# An antibody Fv against a ubiquitin-like domain

The target was a ubiquitin-like domain-containing protein from Pancrustacea, possibly a single domain of it. The site combined an exposed strand edge, the end of a helix and nearby loops.

Target sequence: MSVYLMLRRMKITMFTDATESTKVSELKRIIQGLTKVEPDNQRLLTEDNRVMEDDCPLSDYGLTSATAKAQSPASLSLAFRMGKWRI

Starting Fv: VH: EVKLVESGGGLVKPGGSLKLSCAASGFTFSDYAYSWVRQSPEKRLEWVAEVMKDPNVTYYPDTVTGRFTISRDNAKNILYLEMSSLRSEDTAMYYCTRIKTLEGGNYVLEYWGQGTLVTVSA VL: DILLTQSPASLSASVGETVTITCRASENVKNDLAWYQQKQGKSPQLLVYNANKLAEGVPSRFSGSGSDTQFSLKINTLQPEDFGTYYCQHNFLLEQTFGGGTKLEIK

Computed backbone of the complex, before any changes:
């Protein structure tokens, strides 16, 4: 039940995988390991700009193995708070 | 001895494709992250792709997203860069690099190969 | 994008002189700034990381300084093997950008 993601921030695109049951908070911890930005200073948004909630699984946002494939990953936006939220 | 050797460069026409390889030796390949950096004829350096220790985690600048794919084969100790839809602006010397992670999460490009030349010309 | 502006673009100096090269960031990159040396016909090599730390094997005549937006590389008592091109680089928040380079030529 792999879910393939394309995370966009500014002029950079990151590709990663997860599962349908992965919580948004878990994805933020992976990003923390790469960037050293605390999860509380991260914001993940769906393609239609809906802010994703920490306690929700990715499937709550329509991110499933059927919609987020390796050859057609789902697009999310990533913002960091550095005084203000910046995408 | 840490050794990184790029290959697969050459002359291609615009719109063409190439696959670069970087053979690694002298260290445990799976312990590191890697990147590709290119140097234009004007000597400007540009990072173009990175793959983490987890092979499923990759990232790219907008200049190459959708056209370039970095991958790694931990069994063969080879880093790859697949390039498609090549443009004249992609003409450069392509270096593979081994990443050193620093305390605090910063990182640097500690070891560089000798490079492989890609020329995109009509 | 966080832009890095190096100055000067080129510099001529004699063996034994002391030179300083600067790198300015358009936004605060903390101490996440590295310097690389590229000798003619060779690949770049790491000189300085975290703004002021020398990489292994780098002679003590090299020193890095600065933080946030203003950084410098100083080369004391220039040697013949020091000529080449020097690049600054940041990788702050996964964004990797190199400066345009400073070419150091021997008079």
């Amino acid at each position: 039940m792999s879910v393939y993601l394309m995370l966009r921030r500014m002029k950079i695109t990151m590709f990663t995988d997860a599962t349908e049951s992965t919580k948004v908070s878990e994805l933020k911890r992976i990003i923390q390991g790469l960037t050293k930005v605390e999860p509380d200073n991260q914001r993940l948004l769906t393609e239609d700009n809906r802010v994703m909630e920490d306690d929700c699984p990715l499937s709550d946002y329509g991110l499933t193995s059927a919609t987020a494939k390796a050859q057609s990953p789902a697009s999310l936006s990533l913002a960091f708070r550095m005084g203000k939220w910046r995408i | 001895e840490v050794k990184l050797v790029e290959s697969g460069g050459g002359l291609v026409k615009p719109g063409g494709s190439l696959k670069l390889s970087c053979a690694a030796s002298g260290f445990t390949f799976s312990d590191y992250a890697y990147s590709w950096v290119r140097q234009s004829p004007e000597k400007r350096l540009e990072w173009v792709a990175e793959v983490m220790k987890d092979p499923n985690v990759t990232y790219y600048p907008d200049t190459v997203t959708g056209r370039f794919t970095i991958s790694r084969d931990n069994a063969k100790n080879i880093l790859y860069l697949e390039m498609s839809s090549l443009r004249s602006e992609d003409t450069a010397m392509y270096y593979c690099t081994r990443i050193k992670t620093l305390e605090g999460g910063n990182y640097v490009l500690e070891y560089w190969g000798q490079g492989t030349l890609v020329t995109v010309s009509a | 994008d966080i832009l890095l502006t190096q100055s000067p673009a080129s510099l001529s100096a004699s063996v034994g002189e002391t030179v300083t090269i600067t790198c300015r960031a358009s936004e605060n990159v903390k101490n996440d700034l590295a310097w690389y040396q590229q000798k003619q016909g060779k690949s770049p090599q790491l000189l300085v990381y975290n703004a002021n730390k020398l990489a292994e094997g780098v002679p003590s005549r090299f020193s890095g300084s600065g933080s946030d937006t203003q950084f410098s590389l100083k080369i004391n008592t220039l040697q013949p093997e020091d000529f080449g091109t020097y690049y600054c680089q940041h990788n702050f928040l996964l964004e990797q950008t190199f400066g345009g380079g400073t070419k150091l030529e021997i008079k």

All structures and binding effects described here were computed, and none was measured. Numbering ran sequentially along each chain, without an antibody scheme. Each trial altered the best design so far, called the template.

At the start, heavy Thr58, Tyr60 and Asp62 paired backbone to backbone with target Phe15, Thr13 and Lys11, while light CDR3 lay against target Thr35, Phe80 and Met82.

## The strand edge and neighboring CDR3 loops

Trial 1 made heavy Val57→Glu, in CDR2, where valine had grazed target Phe15 and Thr16. Predicted binding was far weaker. No reliable pose emerged, but an acid may have been unwelcome near nonpolar surface and target Asp17.

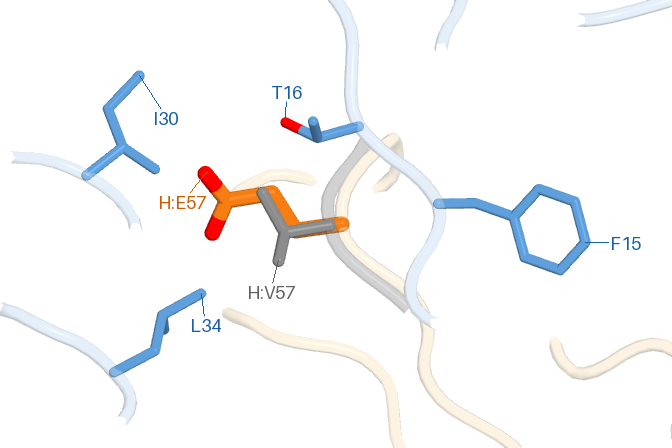
Heavy Val57→Glu, with the old side chain gray, the new one orange, and target Phe15, Thr16, Ile30 and Leu34 blue. Only one of the repeated predictions is pictured each time, with dashes for its possible hydrogen bonds; only those that persist from model to model count as bonds in the text.

In trial 2, heavy Asn56→Thr replaced a residue that rested against target Asp17 and hydrogen-bonded to it. Predicted binding hardly moved. Threonine, also small and polar, preserved both interactions, and heavy Asp54 no longer sat near the like charge of target Asp17.

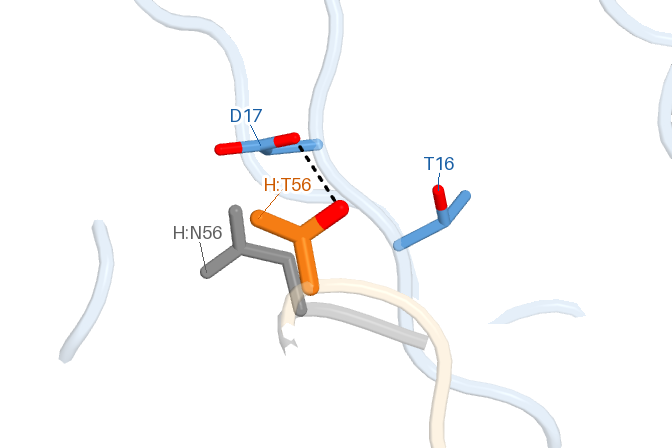
Heavy Asn56→Thr beside target Thr16 and Asp17.

Trial 3 combined heavy Asn56→Phe, at the contact with target Asp17, and light Leu94→Phe, where leucine had met target Thr35. The pair was expected to hurt greatly. The complex could not be placed with confidence; either ring might have crowded the interface.

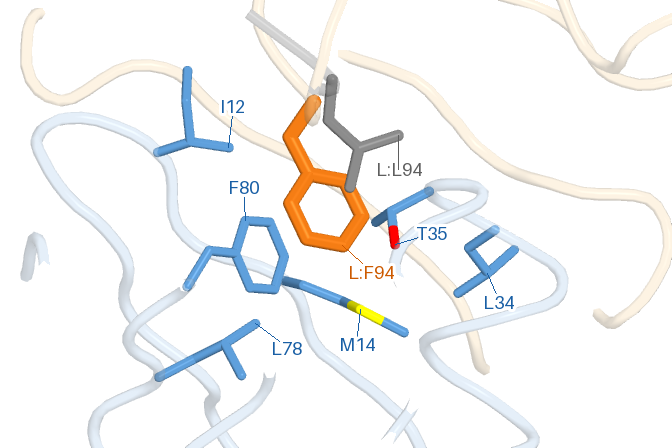
Light Leu94→Phe among target Ile12, Met14, Leu34, Thr35 and Phe80.

Heavy Tyr107→Lys, trial 4, changed a CDR3 residue with no lasting hold on the target. Predicted binding stayed about level. Lysine found no stable partner either, which probably explained the tolerance.

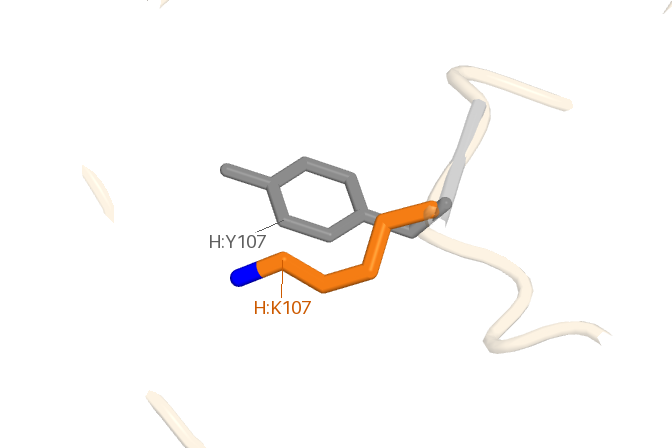
Heavy Tyr107→Lys, with no target residue near enough to show.

Trial 5 paired heavy Tyr59→Lys with light Leu93→Phe. The tyrosine had covered target Ile12 and Met14, and the leucine target Phe80 and Met82. Predicted binding was weaker. Lysine retained only target Met14, while phenylalanine added target Arg9 and Val37, and heavy Val57 settled against target Thr16. Losing aromatic cover over target Ile12 may have outweighed these gains, although neither replacement was tried alone.

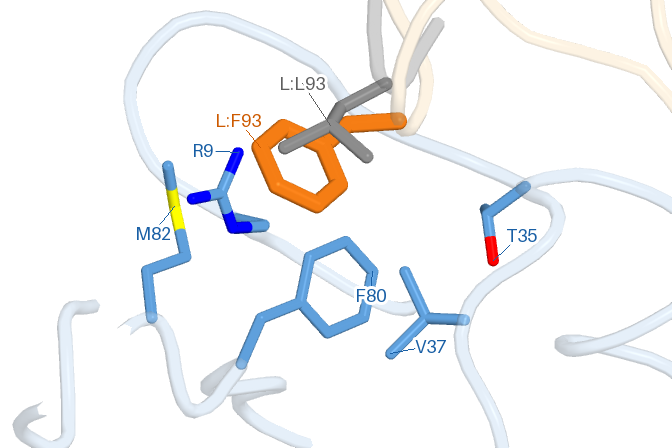
Light Leu93→Phe with target Arg9, Val37, Phe80 and Met82.

## Heavy CDR2 between helix and strand

Trial 6 introduced heavy Met52→Thr, where methionine had leaned on target Leu34. The replacement was expected to help, and it entered the template. Threonine still reached target Leu34, while heavy Asn56 lost its hydrogen bond to target Asp17. The contacts did not explain the gain; perhaps a short, branched side chain suited the local backbone.

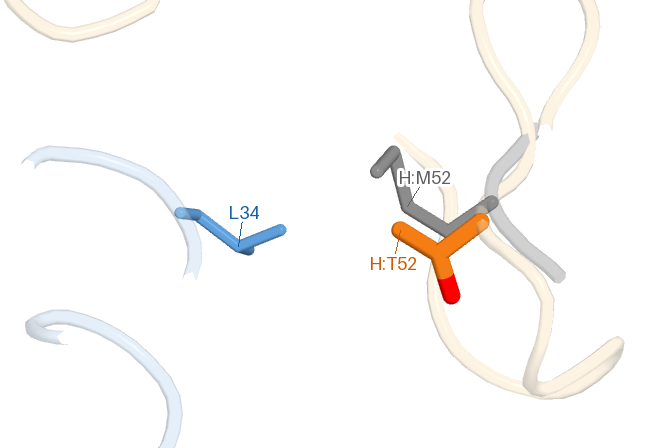
Heavy Met52→Thr next to target Leu34.

Trial 7 joined heavy Val57→Asp with heavy Tyr107→Ile. In this template the valine lay against target Met14, and the tyrosine skimmed target Leu34. Predicted binding became much weaker. Aspartate hydrogen-bonded to target Thr16 instead, and isoleucine made no persistent contact. Heavy Thr52 left target Leu34, while heavy Tyr59 gained that contact and lost target Ile12. Trial 1 made the acid at heavy 57 the likelier cause.

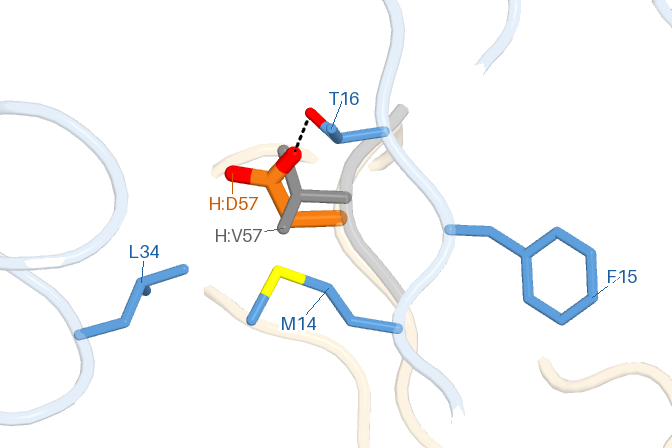
Heavy Val57→Asp with target Met14, Phe15, Thr16 and Leu34.

Heavy Asn56→Thr returned in trial 8, when the asparagine touched target Asp17 without a hydrogen bond. It was expected neither to help nor to hurt. Threonine restored the bond, which may have gained little over bonding to water.

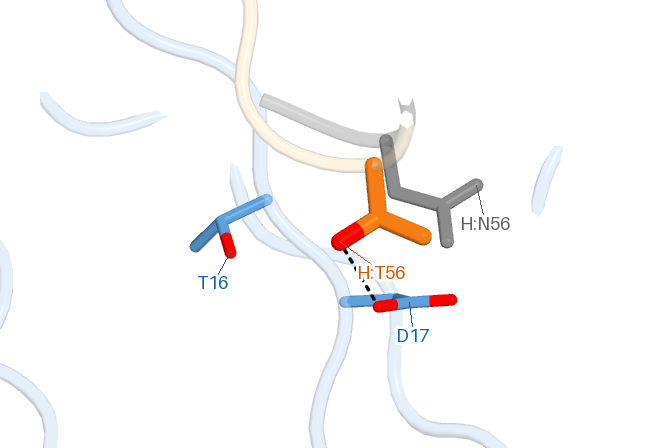
Heavy Asn56→Thr near target Thr16 and Asp17.

## Light CDR3 and the backbone pairing

Trial 9 made light Phe92→Tyr, where phenylalanine no longer held its starting contact with target Met82. Predicted binding was essentially unchanged. Tyrosine did reach that methionine, apparently to little benefit.

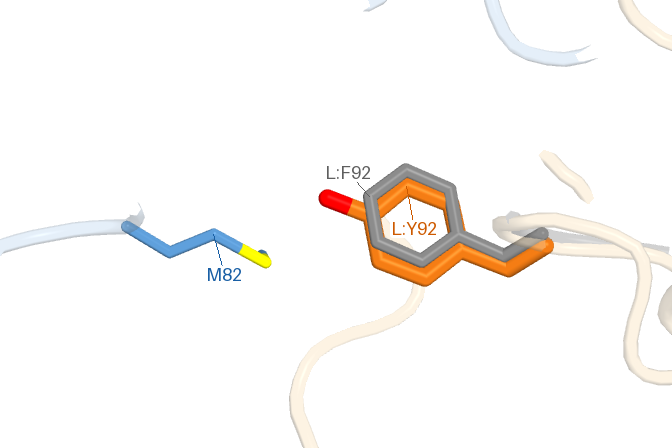
Light Phe92→Tyr beside target Met82.

In trial 10, heavy Asn56→His accompanied heavy Thr58→Val. Asparagine had touched target Asp17, and the threonine backbone had bonded to that of target Phe15. The pair left predicted binding much as before. Both interactions survived, and valine added packing against target Phe15. A main-chain bond presumably had no need of the threonine hydroxyl.

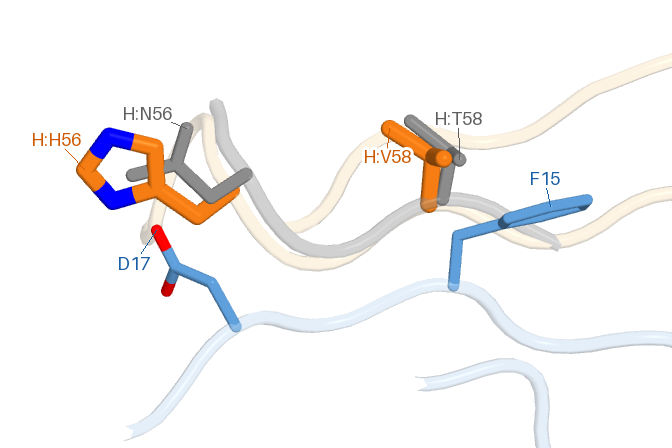
Heavy Thr58→Val and Asn56→His with target Phe15 and Asp17.

Light Leu94→Pro, trial 11, replaced a side chain spanning target Leu34 and Thr35. It was expected to hurt badly. Proline held only target Thr35, and heavy Tyr59 picked up target Leu34. The short ring probably filled the space poorly and may have distorted the loop.

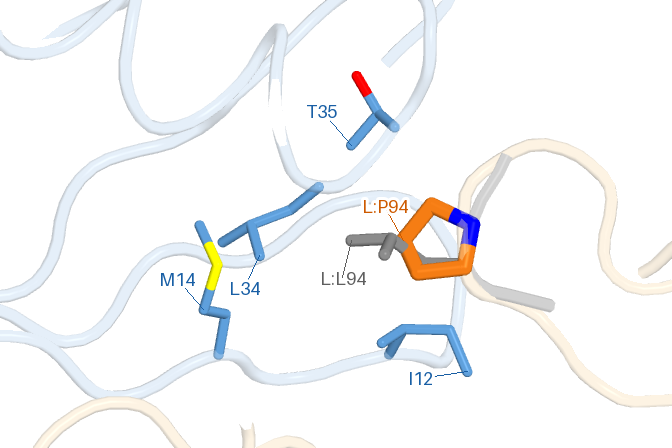
Light Leu94→Pro among target Ile12, Met14, Leu34 and Thr35.

Trial 12 placed heavy Asn56→Ser at the contact with target Asp17. Predicted binding held steady. Serine traded packing for a hydrogen bond to that aspartate, suggesting that neither interaction was decisive.

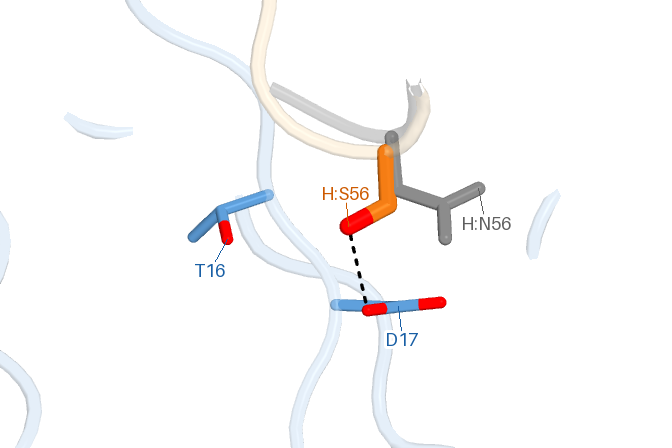
Heavy Asn56→Ser beside target Thr16 and Asp17.

Trial 13 made heavy Thr58→Ser, at the backbone pairing with target Phe15. Little changed in predicted binding. The hydrogen bond persisted, so the threonine methyl also seemed dispensable.

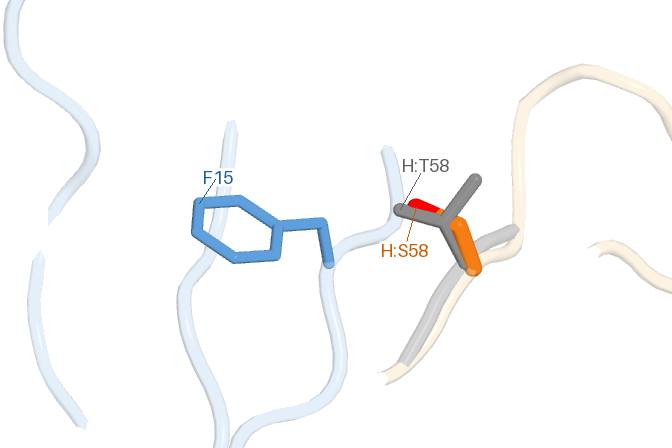
Heavy Thr58→Ser opposite target Phe15.

## Around the target's loops

Trial 14 combined heavy Leu109→Pro, in CDR3, with light Phe92→Tyr; neither old residue had consistently touched the target. Predicted binding was stronger, and both replacements joined the template. Tyrosine met target Met82, while proline had no regular contact. Light Asp32 gained a salt bridge to target Lys36, and light Asp1 lost one to target Lys11. Since the tyrosine alone had been neutral, proline probably contributed, by itself or together with it, perhaps by shaping heavy CDR3.

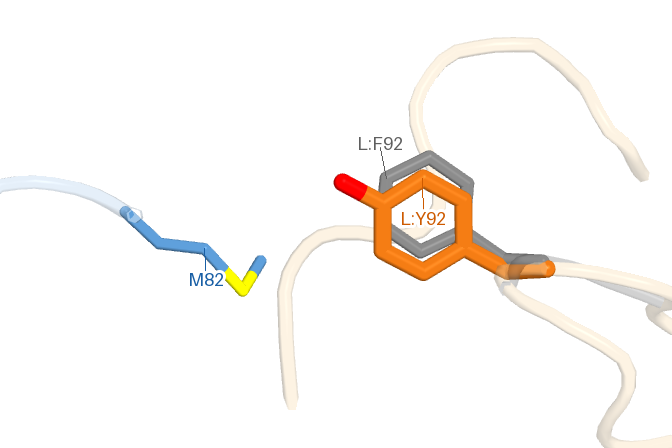
Light Phe92→Tyr with target Met82.

Trial 15 brought heavy Asn56→Ile and light Tyr92→Arg, at contacts with target Asp17 and Met82 respectively. Predicted binding remained similar. Isoleucine only brushed target Thr16 and Asp17, arginine found no stable partner, and heavy Thr52 lost target Leu34. New contacts may have compensated: heavy Pro55 met target Ile30, and light Asp1 regained its bridge to target Lys11.

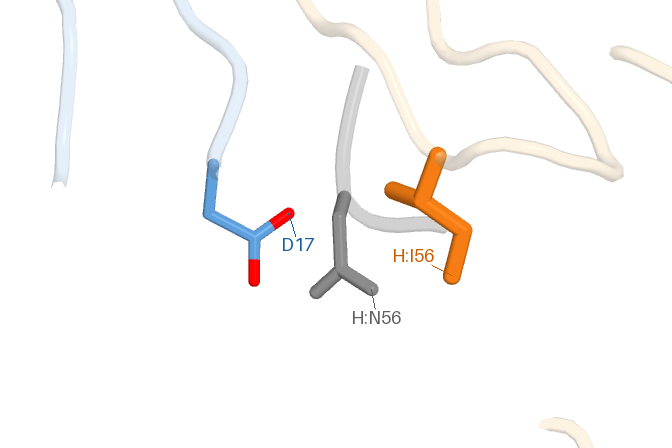
Heavy Asn56→Ile near target Asp17.

Trial 16 paired light Asp32→Tyr with light Leu94→Ser. Aspartate had formed the salt bridge to target Lys36, and leucine had covered target Leu34 and Thr35. Together the replacements were expected to hurt severely. Tyrosine scarcely reached the lysine, and serine hydrogen-bonded to the backbone of target Leu34. Heavy Thr52 and Tyr107 lost their packing against that leucine, and light Tyr92 left target Met82, although heavy Asn56 again bonded to target Asp17. The lost charge pair, the lost nonpolar cover or both could have been responsible.

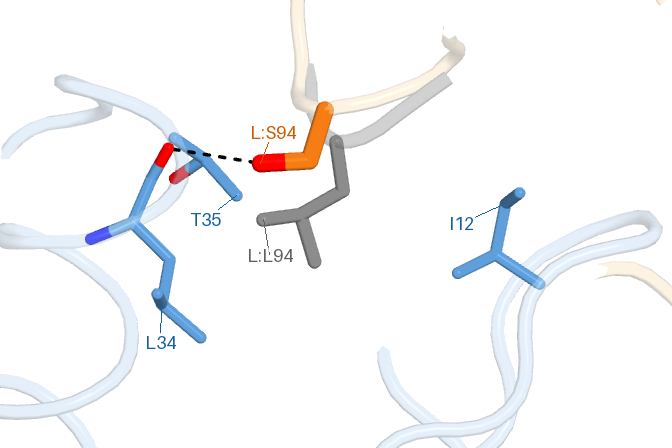
Light Leu94→Ser with target Ile12, Leu34 and Thr35.

## The whole interface

The best design came from trial 14 and carried heavy Met52→Thr, heavy Leu109→Pro and light Phe92→Tyr. Its predicted binding was far stronger than that of the starting Fv, and its interface was confidently modelled.

Final Fv: VH: EVKLVESGGGLVKPGGSLKLSCAASGFTFSDYAYSWVRQSPEKRLEWVAEVTKDPNVTYYPDTVTGRFTISRDNAKNILYLEMSSLRSEDTAMYYCTRIKTLEGGNYVPEYWGQGTLVTVSA VL: DILLTQSPASLSASVGETVTITCRASENVKNDLAWYQQKQGKSPQLLVYNANKLAEGVPSRFSGSGSDTQFSLKINTLQPEDFGTYYCQHNYLLEQTFGGGTKLEIK

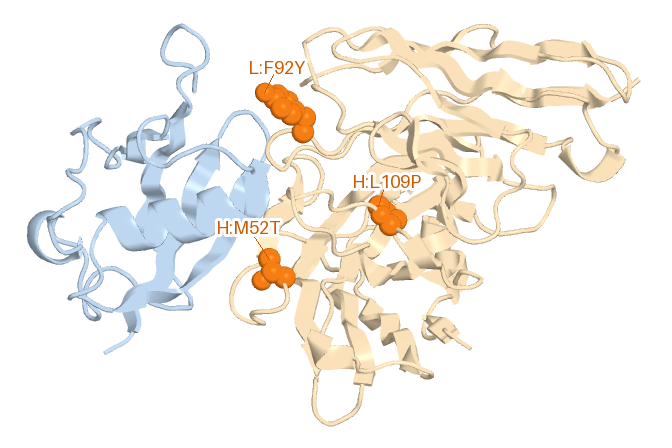
The final complex, with the target pale blue, the binder pale orange and the changed side chains as orange spheres.

The predictions favored backbone pairing through heavy 58, 60 and 62, flanked by nonpolar packing: valine at heavy 57 and tyrosine at heavy 59 around target Met14 and Ile12, leucine at light 93 against target Phe80 and Met82, and leucine at light 94 against target Leu34 and Thr35. They preferred threonine to methionine at heavy 52, and favored proline at heavy 109 alongside light Tyr92. Acids at light 27 and 32 complemented target Arg86 and Lys36, though their separate worth was untested.

Heavy 56 and 58 and light 92 tolerated several side chains, and added contacts there did little alone. The predictions argued against an acid at heavy 57 and proline at light 94. Phenylalanine or serine at light 94, phenylalanine at heavy 56 or light 93, lysine at heavy 59 and tyrosine at light 32 also warranted caution, but only on the evidence of paired replacements.